# Side-chain changes in an antibody Fv against a ParE-like toxin

The target was a type II bacterial toxin-antitoxin system ParE-like toxin domain-containing protein.

Target sequence: MYEIRFTGAAGKYLKKVKEKGLRKAFQSALEEISSDPYIGELKTGDLAGVYCYNVYYSQTNYELAYKIYEEDGQMAVVILAGTRENFYNELKRYMK

Starting Fv, numbered sequentially along each chain: VH: EVQLVQSGAEVKKPGASVKVSCKASGYTFTDYYMHWVRQAPGQGLEWIGYIKVKTGTTTYRRKFQGRVTMTADTSTSTVYMELSSLRSEDTAVYYCARGIPREPHSPFEYWGQGTLVTVSS VL: DVQVTQSPSSLSASVGDRVTITCRSSQSYSILGDPLPVSWYLHKPGKAPQLLIYETSNRASGVPDRFSGSGSGTDFTLTISSLQPEDFATYYCQQSYNGITTFGQGTKVEIK

In silico complex, binder last:
């Protein structure tokens, strides 16, 4: 199992998610990532080293972006969460 | 209507392996995780792990990691749990259990009837 | 992994008694910071476990209303308001965290 941690941006977004069904969908996705973080899609280019995992809920695509750390105890750090629209542009800005 | 029917009792020698089956009916098999729980004589319930049926992804309790393998056959709606390198302390009744849709830690409302596995010399 | 400890390990009681079983966990919150619930099961020899309570306080279908659950944080309670002869069994609390499920060690209830 990988420890899940959140950046300030990811934490703020997920705290604002109040709808129970969507919150459960994110929780289930985070548990899947914790069990095997390599299920996400590894990105390249400006986003090299970032994994993204799609969460589809109520006709909307959401994304979780994270990095995997194997050293000093296995963990996955969620760096951004949000809807798919503009997600990758926001992620690129955050990475700068 | 939901039913989980397990394979019959097994007697094994130490060092052998056992594979227990759990055939599901009455629901959409791929929408759920399947859990395995055992109870050794005089002991409490012990969770072994789960399989996400849709993907085959598994999570095992650390104590069983490396000795247990769970698989699913969607064509027969059957989950299997194989436990290798058996020891006498693996003597137990093994249960499959199902929770609510798409959640790996849900309450277990449906249980198989149990499969007694006896490990003796 | 979450540690779950039940108290007492066993008890004897008479028909009609109020019985209280407690469950303490090492984890209060989910990955998202939501309160973690518990479930309670009844288990009799030769039978599969039976779900009694889910999400801390909800009775499962067909469970008599003498069974109730409560609690929050790390401390949870199963109460049997008026013990019946068929309530002789071992009771387990269960919590899941981060995909790992843990049962308490069990509480054996013996009817005098």

All structures and binding effects described here were predicted by computation rather than measured.

## Light-chain L32F

Light-chain L32 lay against target L14, R23, F26, Q27 and L30, with a backbone hydrogen bond to R23. The mutant showed a predicted loss of affinity. It could not be placed reliably, so crowding by the larger ring remained a conjecture.

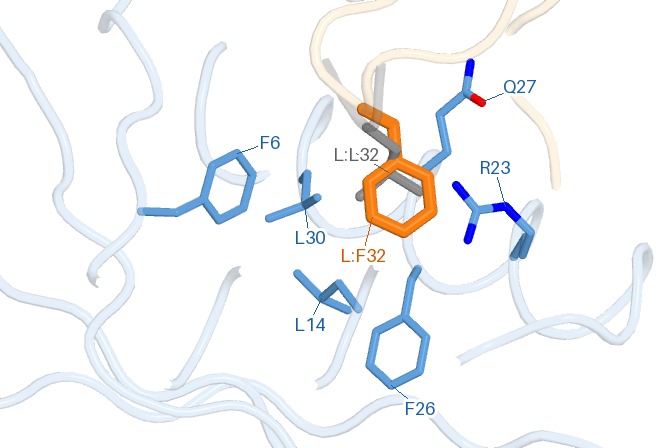
Light-chain L32F, with the old side chain gray, the new one orange, and target residues including L14, R23 and L30 blue. Each close-up shows one of several predicted models, with close polar atoms joined by dashes; a bond that most other predictions lack is treated as absent in the text.

## Light-chain E55R+G99L

Light-chain E55 and G99 only grazed target K24 and E31, respectively. Placed in the parent, the pair shifted predicted binding unfavorably. No dependable structure emerged to implicate either change.

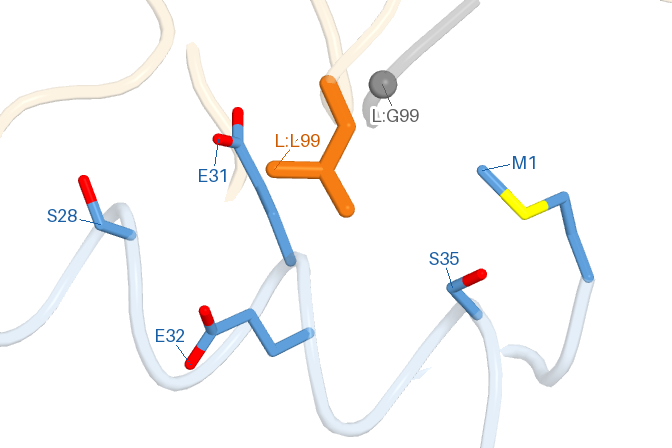
Light-chain G99L with target M1, E31 and S35.

## Heavy-chain R102S + light-chain L32F

Heavy-chain R102 brushed target S28, while light-chain L32 occupied the patch around target L14 and L30. With both changes, the modelled complex seemed more loosely bound. Its geometry was uncertain, but L32F, unfavorable alone, may have sufficed for the loss.

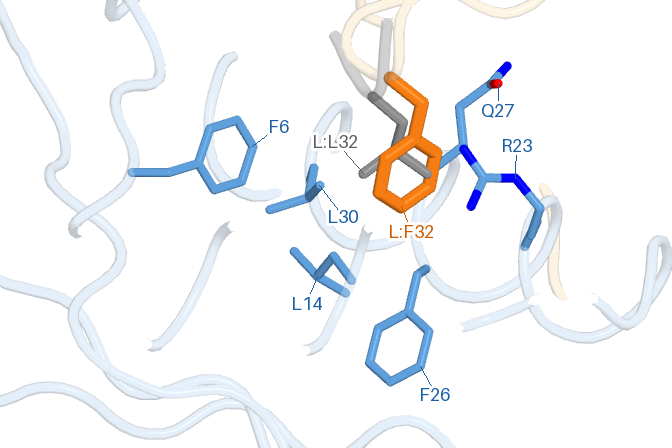
Light-chain L32F in the double mutant, with target L14, F26 and L30.

## Heavy-chain Y33I

Heavy-chain Y33 hydrogen-bonded to target E32. Isoleucine weakened predicted binding. No trustworthy pose was obtained, although losing the hydroxyl that can donate to a carboxylate was a plausible cause.

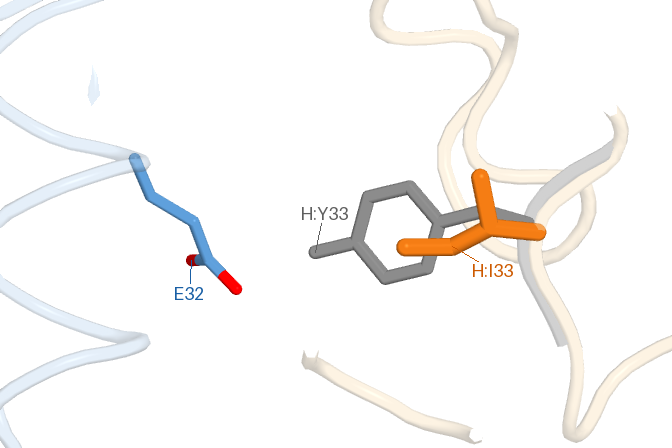
Heavy-chain Y33I laid onto the parent's pose, with target E32.

## Heavy-chain E103D

Heavy-chain E103 rested against target K24. The change was expected to leave affinity essentially intact and was not kept. The shorter aspartate only skimmed target K24 and S28, suggesting that close packing here contributed little.

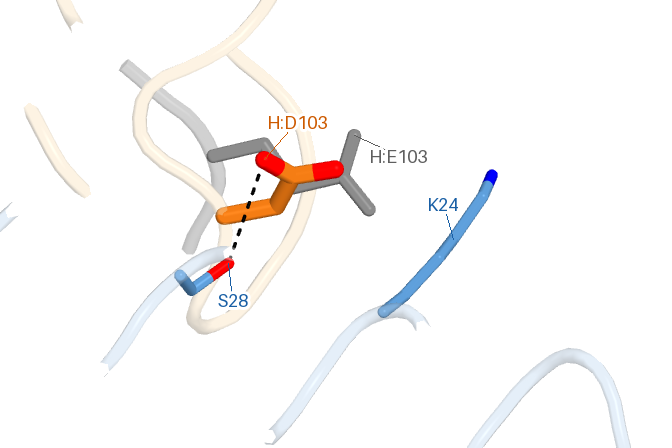
Heavy-chain E103D with target K24 and S28.

## Heavy-chain H105S

Heavy-chain H105 formed hydrogen bonds with target Q27 and E31. The mutant gained predicted affinity and became the parent. Serine retained only the bond to E31, so the contacts alone did not explain the gain; a small donor may have fitted more easily than the ring.

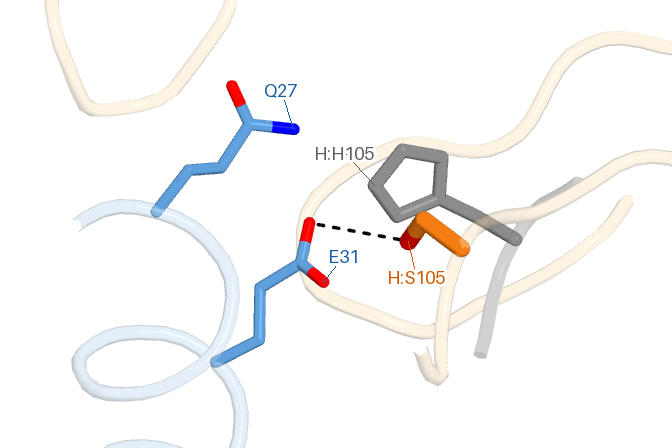
Heavy-chain H105S with target Q27 and E31.

## Light-chain N98R

Light-chain N98 touched target M1 and hydrogen-bonded to S34. Introduced into the parent, arginine left predicted binding about where it was and was not adopted. It made only glancing contacts with target M1 through I4, E31 and S34, while light-chain D34 gained packing against target R23. The bond to S34 appeared dispensable.

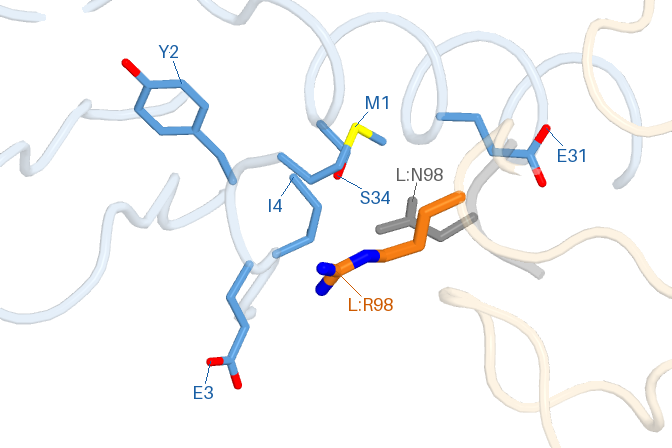
Light-chain N98R with target M1 through I4, E31 and S34.

## Heavy-chain T57R+P104L

Heavy-chain T57 scarcely reached target I39, and heavy-chain P104 sat against target S28 and E31. With both changes, the modelled complex seemed far more tightly bound, and this mutant became the parent.

R57 now packed against target I39 and L104 against target S28. Heavy-chain L104 and R102 both gained backbone hydrogen bonds to S28. In the light chain, I31 exchanged target F6 for Q27, and S30 and L32 lost their hydrogen bonds to the target. Replacing proline frees a backbone amide and relaxes the loop, which may have let it settle on the target helix, but neither change was tested alone.

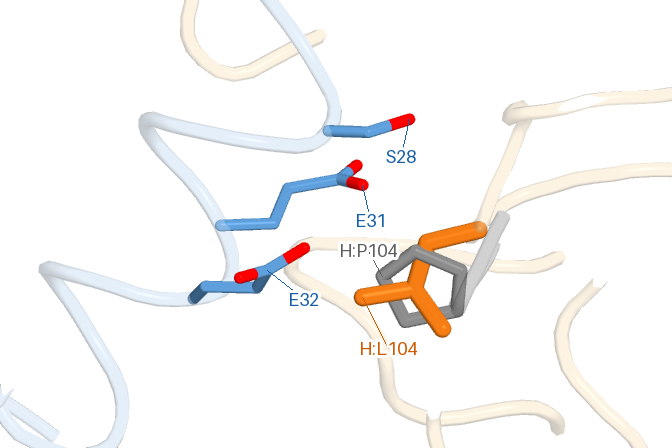
Heavy-chain P104L with target S28, E31 and E32.

## Heavy-chain Y33N+R57F

Heavy-chain Y33 packed against and hydrogen-bonded to target E32, while heavy-chain R57 lay on target I39. The pair weakened predicted binding. N33 made no lasting contact, F57 shifted to target E32, and heavy-chain T59, R102 and L104 lost their hydrogen bonds. New contacts from heavy-chain K52 and R102 apparently did not compensate.

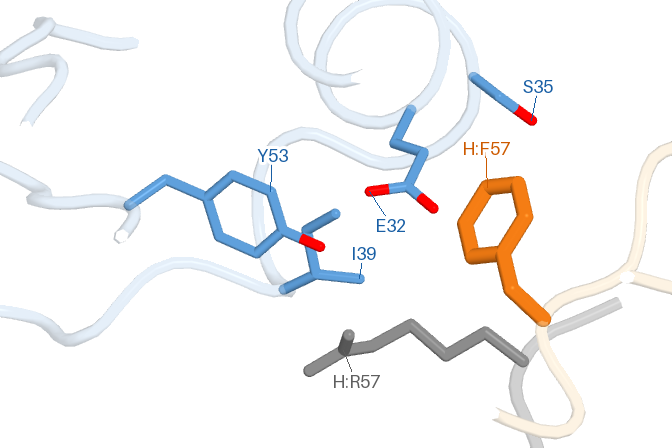
Heavy-chain R57F with target E32, S35, I39 and Y53.

## Heavy-chain Y33D

Aspartate replaced the heavy-chain tyrosine that held target E32. The change was expected to lower affinity. D33 had no stable partner, the salt bridge to E32 passed from heavy-chain K52 to R57, and heavy-chain T59 and R102 lost hydrogen bonds. A carboxylate near the target glutamate probably unsettled this network.

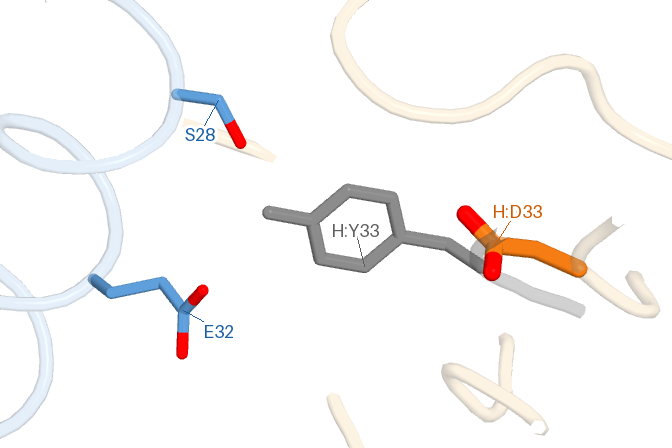
Heavy-chain Y33D with target S28 and E32.

## Light-chain N98K

Light-chain N98 hydrogen-bonded to target S34. The mutant roughly matched the parent in predicted affinity and was set aside. Lysine formed a salt bridge with target E3 instead, apparently an even trade of polar contacts.

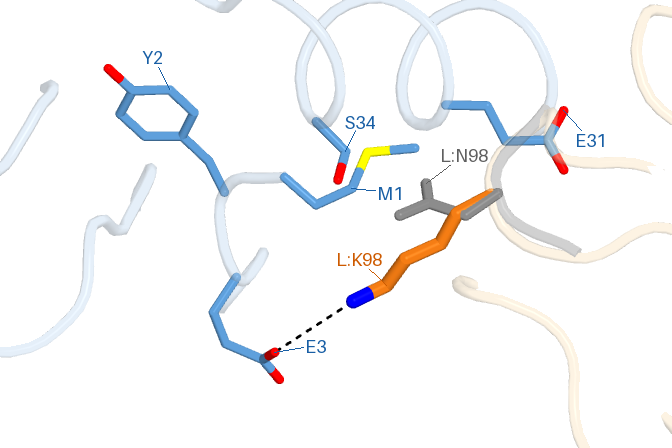
Light-chain N98K with target E3 and S34.

## Heavy-chain R102G + light-chain L32F

Heavy-chain R102 made a backbone hydrogen bond to target S28, and light-chain L32 contacted target L14, R23, Q27 and L30. In the parent, these changes shifted computed binding unfavorably. Glycine kept the bond and phenylalanine added target F26, but light-chain I31 lost target I4 and Q27. The ring may have displaced its neighbor, though glycine's flexibility could also have contributed.

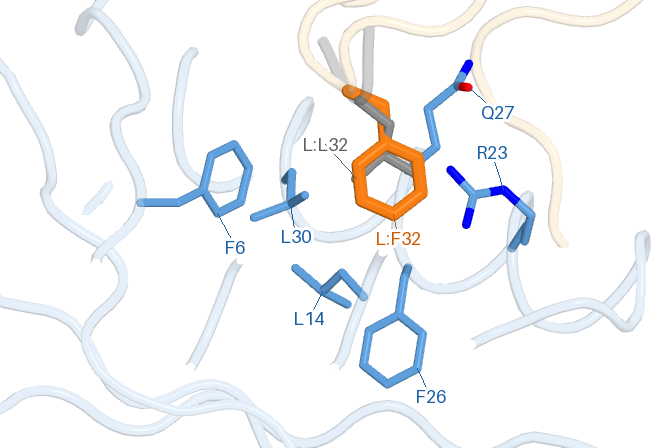
Light-chain L32F with target L14, R23, F26, Q27 and L30.

## Heavy-chain L104H

Heavy-chain L104 engaged target S28 through packing and a backbone hydrogen bond. With histidine, the modelled complex seemed far more loosely bound. H104 held no persistent contact, and heavy-chain R102 also lost its bond to S28. Since histidine also has a backbone amide, the leucine side chain itself probably helped seat the loop.

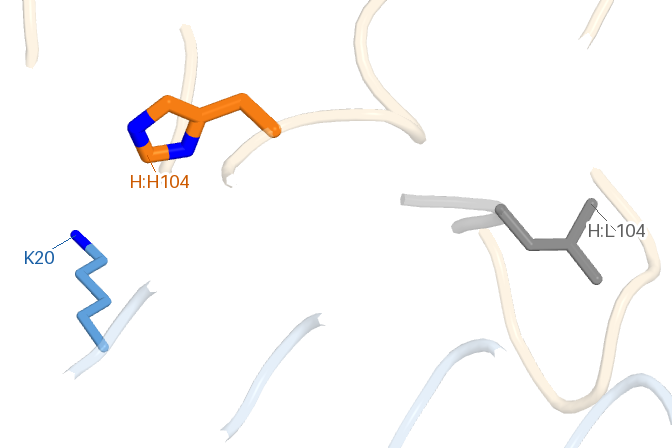
Heavy-chain L104H, with the parent laid onto the mutant's pose and target K20 drawn.

## Heavy-chain R57Y

Heavy-chain R57 leaned on target I39. Tyrosine had little effect on predicted binding, and arginine was retained. Y57 preserved the packing and added a hydrogen bond to the I39 backbone, suggesting that reach mattered more than charge.

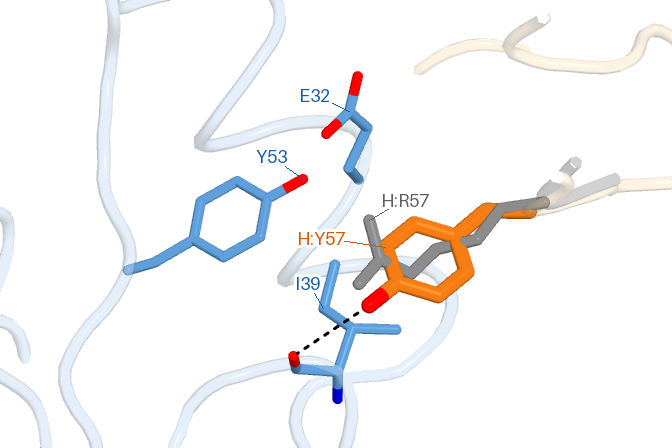
Heavy-chain R57Y with target E32, I39 and Y53.

## Heavy-chain S105G

Heavy-chain S105 hydrogen-bonded to target E31. Glycine was expected to reduce affinity. That bond disappeared, as did the one between heavy-chain R102 and target S28, although light-chain S30, I31 and L32 found new contacts. Small size without a donor was apparently insufficient.

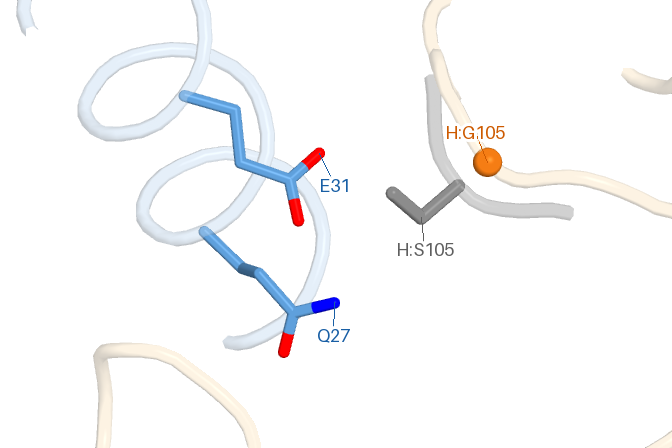
Heavy-chain S105G with target Q27 and E31.

## Heavy-chain Y33H

Histidine replaced heavy-chain Y33, the packing and hydrogen-bonding partner of target E32. The mutant lost predicted affinity. H33 made no consistent contact; heavy-chain R102 and L104 gained packing, but T59 and R102 lost hydrogen bonds and E103 left target K24. Like the other replacements here, histidine probably lacked tyrosine's reach.

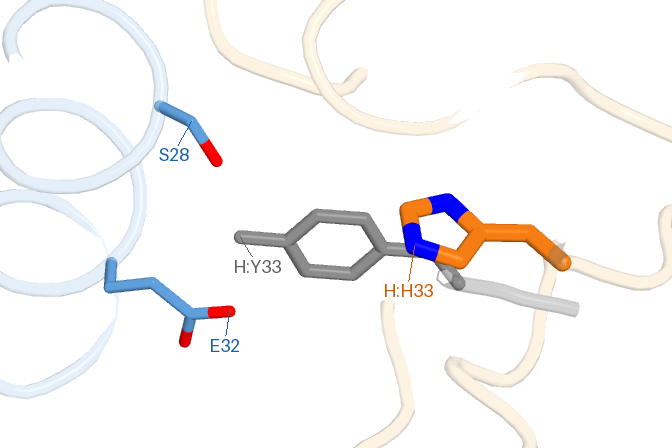
Heavy-chain Y33H with target S28 and E32.

## Heavy-chain K52R+S105K

Heavy-chain K52 packed and formed a salt bridge with target E32 and hydrogen-bonded to target Y53; heavy-chain S105 bonded to target E31. Placed in the parent, the pair shifted predicted binding sharply for the worse. R52 kept both polar contacts and K105 formed a salt bridge with E31, while heavy-chain Y33 lost its packing against E32. The contacts did not readily explain so large a loss. Bulk at 105 was a possible cause, but the changes were not separated.

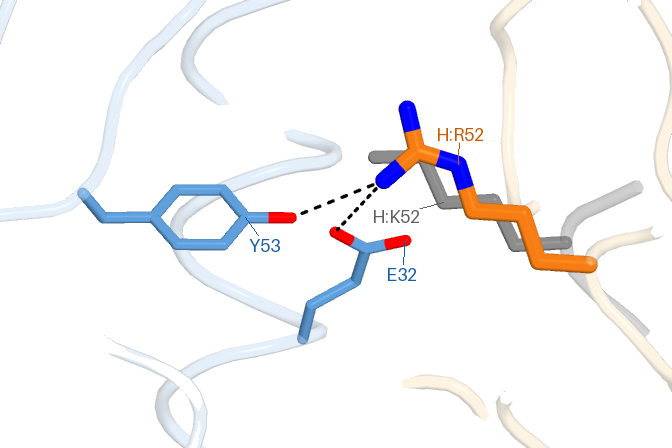
Heavy-chain K52R with target E32 and Y53.

## Heavy-chain T57R+P104L+H105S

The best design carried these three changes with an unaltered light chain. It had a confidently modelled interface and was predicted to bind far better than the starting Fv.

Final sequence: VH: EVQLVQSGAEVKKPGASVKVSCKASGYTFTDYYMHWVRQAPGQGLEWIGYIKVKTGRTTYRRKFQGRVTMTADTSTSTVYMELSSLRSEDTAVYYCARGIPRELSSPFEYWGQGTLVTVSS VL: DVQVTQSPSSLSASVGDRVTITCRSSQSYSILGDPLPVSWYLHKPGKAPQLLIYETSNRASGVPDRFSGSGSGTDFTLTISSLQPEDFATYYCQQSYNGITTFGQGTKVEIK

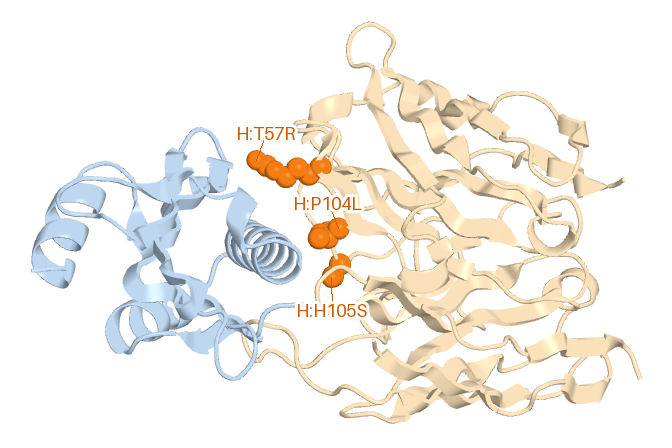
The final complex, with the target pale blue, the Fv pale orange and the changed side chains as orange spheres.

## What the target asked of a binder

The predictions favored a heavy chain fitted closely to target S28, E31 and E32. At heavy-chain 33, tyrosine bonded to E32, alongside the salt bridge from K52, and every shorter replacement fared worse. Heavy-chain 104 did best with leucine against S28, and 105 with a small donor, serine, facing E31. At heavy-chain 57, arginine or tyrosine served to reach target I39.

In the light chain, the favored design kept aliphatic I31 and L32 on the largely hydrophobic patch around target I4, L14 and L30. Light-chain 98 and heavy-chain 103 tolerated the polar alternatives tried.

The predictions disfavored phenylalanine at light-chain 32, histidine at heavy-chain 104, glycine at heavy-chain 105, and the pairs heavy-chain K52R+S105K and light-chain E55R+G99L. An added contact, even a salt bridge, did not by itself ensure better predicted binding.